# Redesigning an antibody against Cas2

The target is the CRISPR-associated endoribonuclease Cas2, which helps microbes acquire new CRISPR spacers. The site spans a positively charged helix, a largely hydrophobic strand surface and neighbouring loops.

Target sequence: MRFNEYRIMWILVFFDLPTETALEKKAYARFRKELLKDGFTMFQFSIYIRHCPSRENMNVHVKRIKKMLPAKGHVGILKITDKQFGMMEIFYGKKKESGFVEPHQLELF

Starting antibody Fv: VH: EVQLVQSGAEVKKPGSSVKVSCKASGGTFRNSIISWVRQAPGQGLEWMGAITPIIDAANYAQKFQGRVTITADESTSTAYMELSSLRSEDTAVYYCARNDNSEGLLFYWGQGTLVTVSS VL: NFMLTQPHSVSESPGKTVTISCTRSSGSIRGLFFQWYQQRPGSAPTTVIYEDDERASGVPDRFSGSIDSSSNSASLTISGLKTEDEADYYCQSHVKSTFQLIFGGGTKLTVL

Folding the sequences together gives this model.
């Protein structure tokens, strides 16, 4: 199941947006909802990920994110291969967690 | 439509463990966060912890750290909550709930599982 | 983590308006998002308000949510009270950095 690990891409979007005012909170929520509509899923609060079947597909979604950027705050967009995504290490405090479970085909719908 | 169906009621003795299941249908299980919330008779809602299936990582409320284990099985779209060293005050209805919104909203709830701990 | 304090009970007559408060014990509510749930006896909670002031699908517009930074609280307001509104109401927020969800103690609403 890893033959495609160099073709398959992931987008990680992480952001630090102001939420001090009602308008800022609405802008925060709107940006998040637009990511969800575009097929991103929450990894952690303010960190969203998307599976992309090709680099070309990834580029489409990166372009869409850039068109929907909020006026204030910081947005990071990280593009990695599926192999790099699978190498991610996750810790709770100093204790390492089990890590990512390989997706089944149906989980990507 | 998303549905969460939990295992049936259980009666347990103090000192034992209970494992409650929560089977999800509809939506994408991997793309959600499953929380466990309990409610003792006549009492309020108490968040116990959650699992994020895509990274196979759980986080727990400090009160339950060390006694609760939350797991997920993506192949069956089922989350589990196991509470050990049961005491009478653990008698409660245990709910699973799913968050598809990133702001901590628990939009979909299971039907609840009554766990009774009695001598 | 912090606590969310709600009045234990509130009551009001049909047709009137009630407001249920949800106050953060320590630290500012600025930057927090609040949810409100309704729970009837024997049933799981259902969403009434999410993200401070958004009504869940099917919730009447007589339900509204608000934030008052000066009192460091979130509020659920129910106007035109009906007997069917009699239920327990819970506020909820979260600690973003640690995925911790926090419920208020709950408020029993009685419609006399």
């Amino acid at each position: 199941m890893r033959f495609n690990e160099y073709r398959i891409m992931w987008i990680l979007v992480f952001f630090d947006l102001p939420t001090e005012t009602a308008l800022e909170k609405k802008a925060y929520a709107r940006f998040r909802k637009e990511l969800l509509k575009d097929g991103f899923t929450m990894f952690q609060f303010s960190i969203y990920i998307r599976h992309c079947p090709s680099r070309e597909n990834m580029n489409v979604h990166v372009k869409r994110i850039k068109k929907m950027l909020p006026a204030k705050g910081h947005v990071g967009i990280l593009k990695i291969t599926d192999k790099q995504f699978g190498m991610m290490e996750i810790f709770y405090g100093k204790k390492k967690e089990s890590g990512f479970v390989e997706p089944h085909q149906l989980e990507l719908f | 439509e998303v549905q969460l169906v939990q295992s049936g009621a259980e009666v347990k003795k103090p000192g034992s463990s209970v494992k409650v299941s929560c089977k999800a249908s509809g939506g994408t299980f991997r793309n959600s966060i499953i929380s466990w919330v309990r409610q003792a008779p006549g009492q309020g809602l108490e968040w116990m912890g959650a699992i994020t299936p895509i990274i196979d990582a759980a986080n727990y409320a400090q009160k339950f750290q060390g006694r609760v284990t939350i797991t997920a099985d993506e192949s069956t779209s089922t989350a589990y909550m196991e509470l050990s060293s049961l005491r009478s005050e653990d008698t409660a209805v245990y709910y699973c709930a799913r968050n598809d919104n990133s702001e901590g909203l628990l939009f979909y709830w299971g039907q609840g599982t009554l766990v009774t701990v009695s001598s | 983590n912090f606590m969310l304090t709600q009045p234990h009970s509130v009551s009001e007559s049909p047709g009137k308006t009630v407001t249920i408060s949800c106050t953060r014990s320590s630290g500012s509510i600025r930057g927090l998002f609040f949810q409100w749930y309704q729970q009837r006896p024997g049933s799981a909670p259902t969403t009434v308000i999410y993200e401070d002031d958004e009504r869940a699908s099917g919730v009447p517009d007589r339900f509204s949510g608000s934030i008052d930074s000066s009192s460091n609280s979130a509020s659920l307001t129910i106007s035109g009270l009906k007997t069917e509104d009699e239920a327990d109401y819970y506020c909820q927020s979260h600690v973003k950095s640690t995925f911790q969800l926090i419920f208020g103690g709950g408020t029993k609403l009685t419609v006399l």

Every outcome here is computed from predicted structures, and nothing is measured. HC and LC mark the antibody's heavy and light chains, each numbered sequentially, and unprefixed residues belong to Cas2. Each design modifies the incumbent, the best so far.

Design 1. HC Arg30Val changes a peripheral residue, and LC Glu51Trp replaces a salt-bridge partner of Arg32 and Lys33. Honestly, the prediction looks like a wash. The tryptophan lies against Ala29, Arg32 and Lys33, and in the shifted pose HC Glu103 pairs with Lys33, perhaps offsetting the lost bridges.

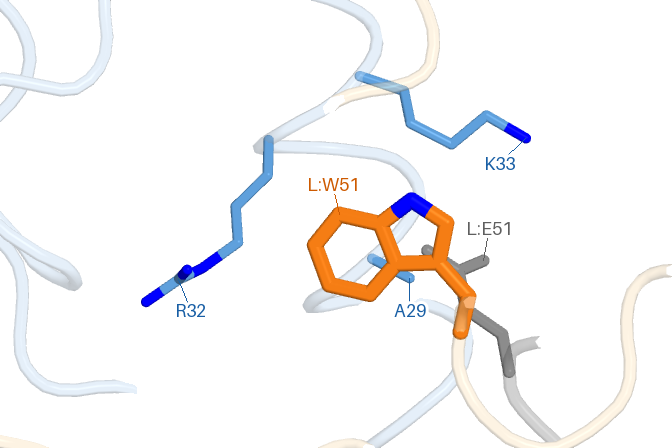
LC Glu51Trp is shown with Ala29, Arg32 and Lys33, with the old side chain gray, the new orange and target residues blue. Throughout, dashed lines are the polar contacts of just the one model drawn; the discussion ignores those that don't recur across predictions.

Design 2. HC Ile33Tyr, HC Ala58Asn, HC Glu103Trp and LC Gly31His change residues touching Met42, Glu97, Arg32 and Thr19, respectively. With these replacements, the antibody is predicted to bind worse. Both new HC aromatics meet Phe45, but the pose moves and the glutamate's salt bridge and glycine's backbone hydrogen bond disappear. The added bulk may fit poorly.

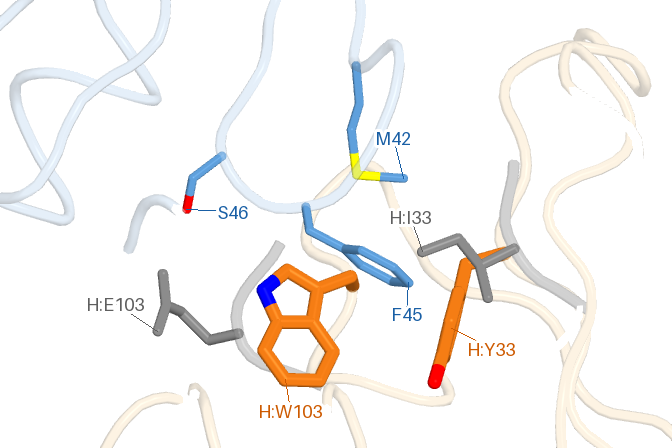
HC Glu103Trp and HC Ile33Tyr appear with Met42, Phe45 and Ser46, the old binder overlaid on the new pose.

Design 3. HC Ile54Leu and HC Ile55Val reshape residues contacting Ile49, Phe43 and Ile90. LC Asp53Phe removes a salt-bridge partner of Lys26, and LC Lys96Tyr changes a neighbour of Phe45. This set's computed standing is below the incumbent's. No reliable pose emerges, so contacts cannot explain why.

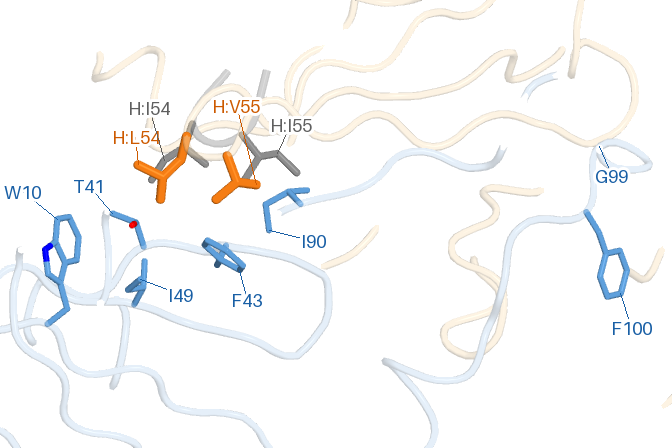
HC Ile55Val and HC Ile54Leu are shown near Phe43, Ile49 and Ile90.

Design 4. HC Asn101Ser changes a residue grazing Arg32, and LC Phe99Val removes a ring resting on Phe45. The modelled result looks like a tie. The valine only brushes Phe43 and Gln44, but the pose shifts and new contacts, including HC Leu105 against Arg32, may compensate.

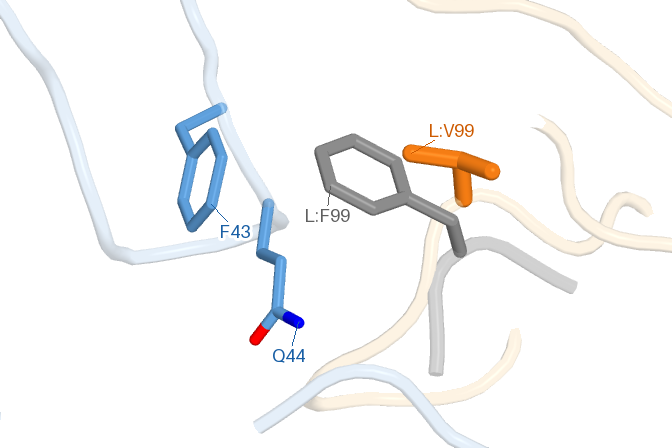
LC Phe99Val appears with Phe43 and Gln44, the old binder overlaid on the new pose.

Design 5. HC Asn31Lys and HC Asn101Gln lengthen residues that lie against Thr41 and graze Arg32, respectively. Make both, and predicted binding improves, giving a new incumbent. The lysine keeps the Thr41 contact, the glutamine gains a backbone hydrogen bond to Arg32, and HC Glu103 bonds to Tyr48. These added bonds plausibly explain the pair's gain.

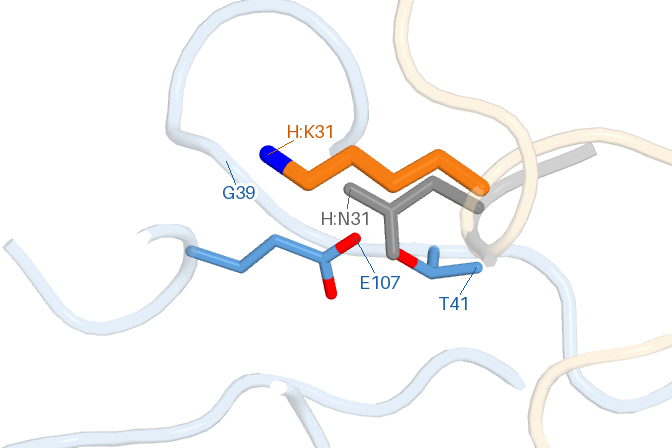
HC Asn31Lys is shown with Gly39, Thr41 and Glu107.

Design 6. LC Gly31Thr changes Thr19's backbone partner, LC Phe33Val removes a ring against Thr19, Lys25 and Tyr28, and LC His94Val and LC Phe99Tyr alter Phe45 contacts. The set underperforms the incumbent in prediction. The tyrosine still meets Phe45, but the backbone bond goes, and both valines seem too short to replace the rings.

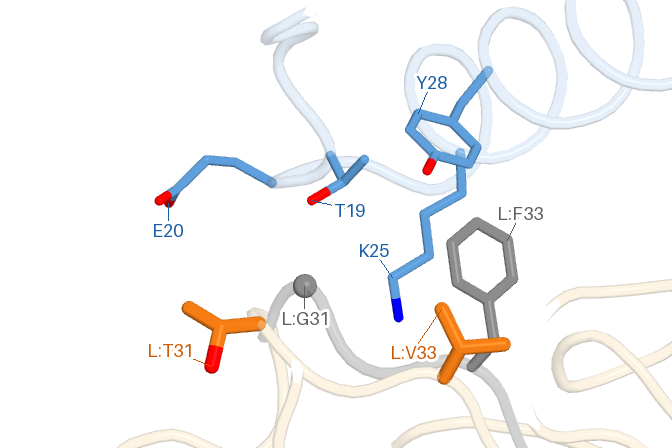
LC Phe33Val and LC Gly31Thr appear with Thr19, Glu20, Lys25 and Tyr28.

Design 7. HC Asn99Ser and HC Gly104Asn change residues skimming Met42 and Phe45, while LC Leu32Ile and LC Phe33Tyr change partners of Lys25. Frankly, the prediction looks like a step backward. The tyrosine adds a hydrogen bond to Lys25's backbone, but HC Gln65 and HC Gln101 lose theirs to Tyr92 and Arg32, which may cost more.

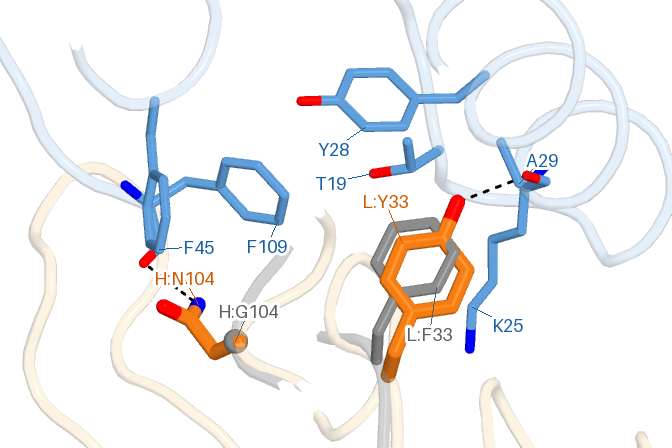
LC Phe33Tyr and HC Gly104Asn are shown with Lys25, Tyr28 and Phe45.

Design 8. HC Ile55Val, HC Asp56Asn and LC Leu32Ser alter partners of Phe43, Ser98 and Lys25. HC Glu103Thr shortens a residue contacting Tyr28, Arg32, Met42, Phae45, Ser46 and Tyr48. With these changes, the antibody is expected to bind better, and it becomes the incumbent.

The threonine makes a backbone hydrogen bond to Arg32 as HC Gln101 loses its own, and the valine reaches both Phe43 and Ile90. HC Thr52, HC Ala57 and HC Leu105 gain packing. Smaller side chains may let the loops settle closer, though no single replacement can take the credit.

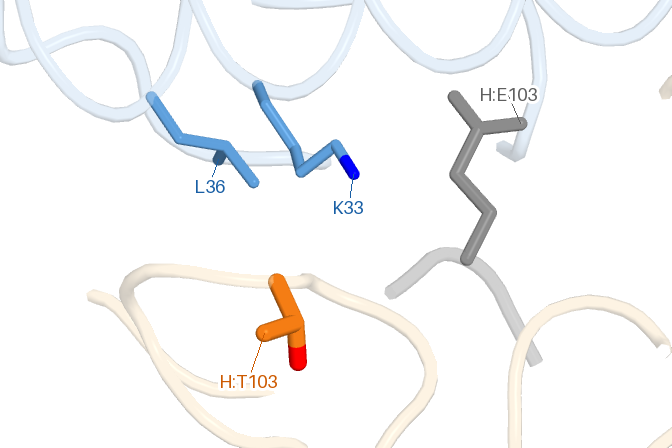
HC Glu103Thr appears with Lys33 and Leu36, the old binder overlaid on the new pose.

Design 9. HC Ala58Lys and LC Gly31Thr enlarge residues grazing Glu97 and Thr19. LC Arg30Glu reverses a charge lying along Thr21, Ala22 and Lys25, and LC Phe99Met removes a ring against Met42 and Phe45. The set's computed standing is far below the incumbent's. The lysine pairs with Glu97, but the arginine's and ring's packing largely disappears, probably outweighing that bridge.

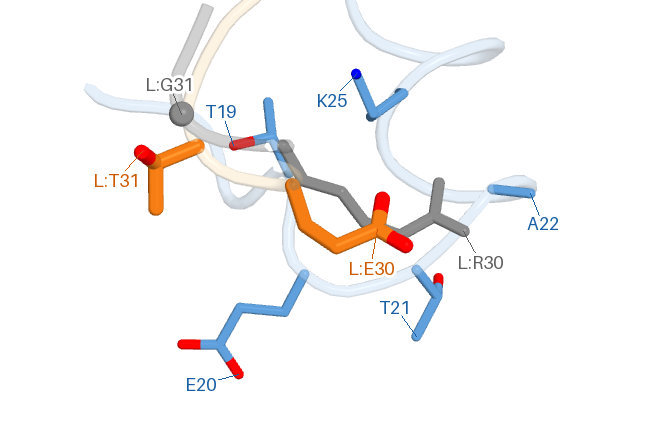
LC Arg30Glu and LC Gly31Thr are shown with Thr19 through Ala22 and Lys25.

Design 10. LC Arg30Gly removes that same arginine side chain, and LC Glu54Leu changes a residue just reaching Lys26. In the model, this looks like a draw, and the incumbent stays. Glycine keeps the backbone hydrogen bond to Thr19, suggesting that the arginine's packing is dispensable and design 9 suffers for other reasons.

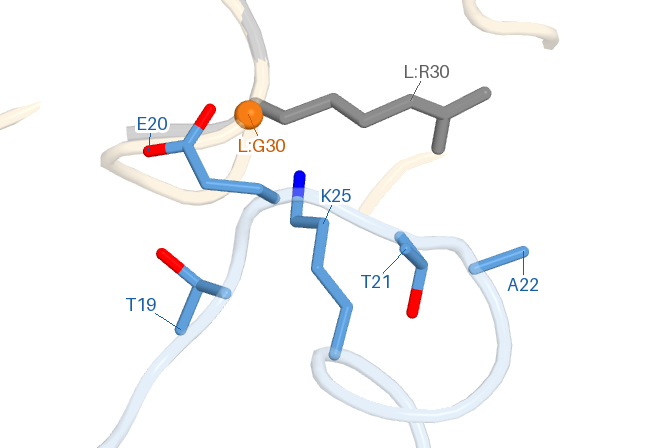
LC Arg30Gly appears with Thr19 through Ala22 and Lys25.

Design 11. HC Leu105Ser shrinks a residue touching Arg32 and Phe45, and LC His94Glu changes another Phe45 partner. If both are made, predicted binding is far worse. The serine has no stable contact, and HC Thr103 loses its Arg32 bond. The glutamate still meets Phe45, where a charge is probably unwelcome.

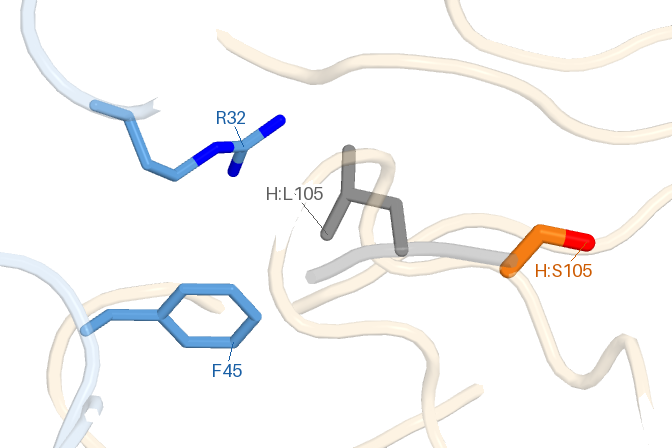
HC Leu105Ser is shown with Arg32 and Phe45.

Design 12. LC Gly31Leu adds bulk beside Thr19, and LC Asp52His replaces Lys25's salt-bridge partner. The pair trails the incumbent by a wide predicted margin. The histidine bonds to Thr19, the leucine finds no lasting partner, and the pose shifts. Lost charge pairing and a crowded loop could both contribute.

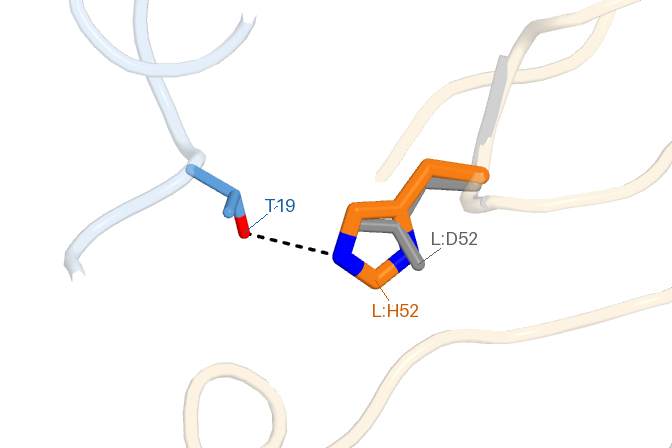
LC Asp52His appears with Thr19, the old binder overlaid on the new pose.

Design 13. HC Arg30Asp and HC Ala58Tyr change residues brushing Thr41 and Glu97, HC Val55Ile enlarges a partner of Phe43 and Ile90, and LC Phe99Asp replaces the ring against Met42 and Phe45. Honestly, the prediction looks like a large step backward. The tyrosine bonds to Glu97, but the aspartate misses Met42, and LC Ser97 loses its backbone bonds to Phe45 and Ser46. An acid likely suits this hydrophobic patch poorly.

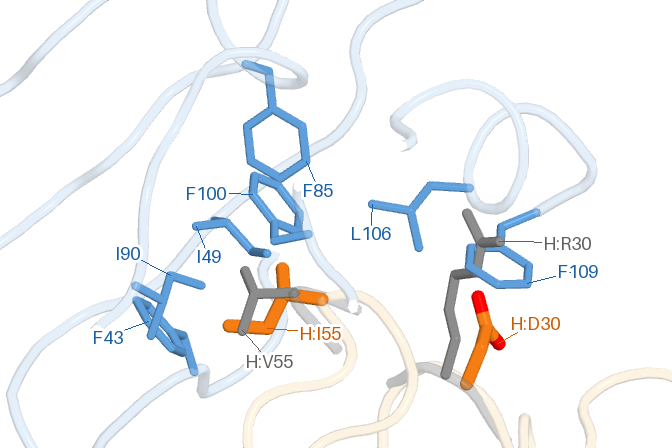
HC Val55Ile and HC Arg30Asp are shown with Phe43, Phe85 and Ile90.

Design 14. HC Asn56Asp restores an acid near Ser98, and LC Ser32Phe enlarges a residue whose backbone bonds to Lys25. With both, the antibody is expected to bind much worse. That bond survives, but HC Thr52 leaves Phe43 and HC Thr103 loses its Arg32 bond. The local contacts do not explain so large a drop.

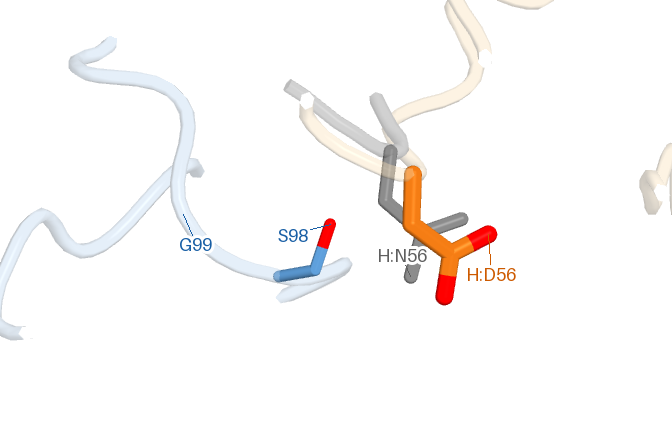
HC Asn56Asp appears with Ser98 and Gly99.

Design 15. HC Thr52Ser, HC Asn59Tyr, LC Ser32Lys and LC Asp53Asn change partners of Phe43, Tyr92, Lys25 and Lys26, respectively. In prediction, this set falls far short of the incumbent. The pose moves, both HC positions lose their packing, and the Lys26 salt bridge goes. Extra positive charge beside the basic helix may also hurt.

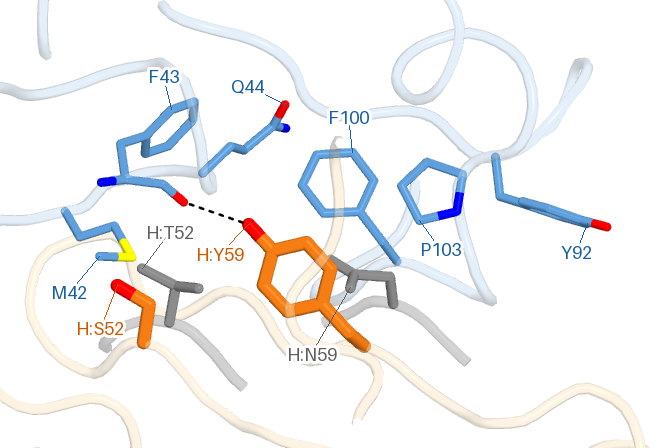
HC Asn59Tyr and HC Thr52Ser are shown with Met42, Phe43 and Tyr92.

Design 16. HC Leu105Ser again shrinks the partner of Arg32 and Phe45, now with LC Gly31Ser beside Thr19. The modelled result looks like a setback. HC Ser105 again lacks stable contacts, pointing to lost hydrophobic packing. The drop is milder than in design 11, suggesting that LC His94Glu is the costlier companion.

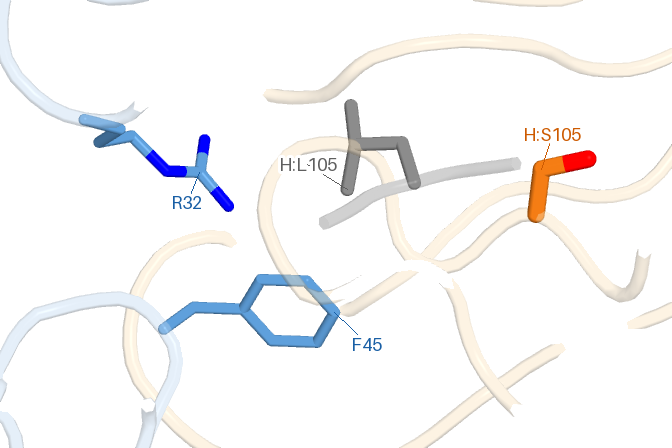
HC Leu105Ser appears beside Arg32 and Phe45.

The best overall is design 8, predicted to bind far better than the start. It carries HC Asn31Lys, HC Ile55Val, HC Asp56Asn, HC Asn101Gln, HC Glu103Thr and LC Leu32Ser.

Final sequence: VH: EVQLVQSGAEVKKPGSSVKVSCKASGGTFRKSIISWVRQAPGQGLEWMGAITPIVNAANYAQKFQGRVTITADESTSTAYMELSSLRSEDTAVYYCARNDQSTGLLFYWGQGTLVTVSS VL: NFMLTQPHSVSESPGKTVTISCTRSSGSIRGSFFQWYQQRPGSAPTTVIYEDDERASGVPDRFSGSIDSSSNSASLTISGLKTEDEADYYCQSHVKSTFQLIFGGGTKLTVL

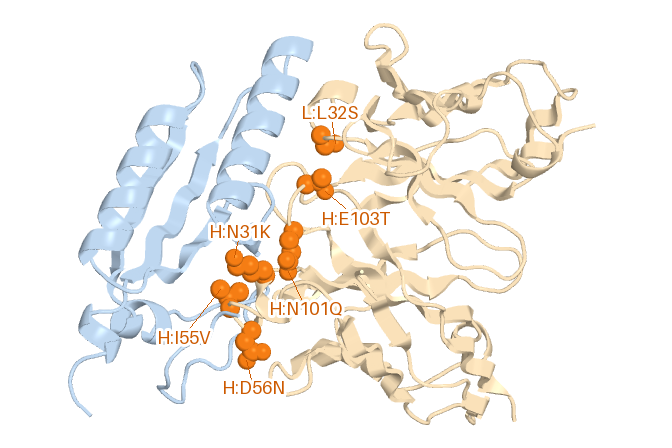
The final complex shows Cas2 in pale blue and the antibody in pale orange, with changed side chains as orange spheres.

The predictions favor hydrophobic cover for the strand surface and nearby loops: HC Ile33 on Met42, HC Ile54 on Trp10 and Ile49, and HC Thr52 and HC Val55 on Phe43. Around Phe45 they favor HC Leu105 and the rings of LC His94 and LC Phe99, although an earlier pose tolerates LC Val99.

Along the basic helix, they favor LC Phe33 for packing and the acids LC Asp52 and LC Asp53 for Lys25 and Lys26. LC Glu51 pairs with Arg32 and Lys33 but appears replaceable. Compact, neutral residues are favored as a group at HC 56, HC 103 and LC 32.

The predictions discourage new acids beside Phe45, shrinking HC Leu105, and bulk at LC 31 or LC 32. Since every design combines replacements, each of these preferences remains an inference.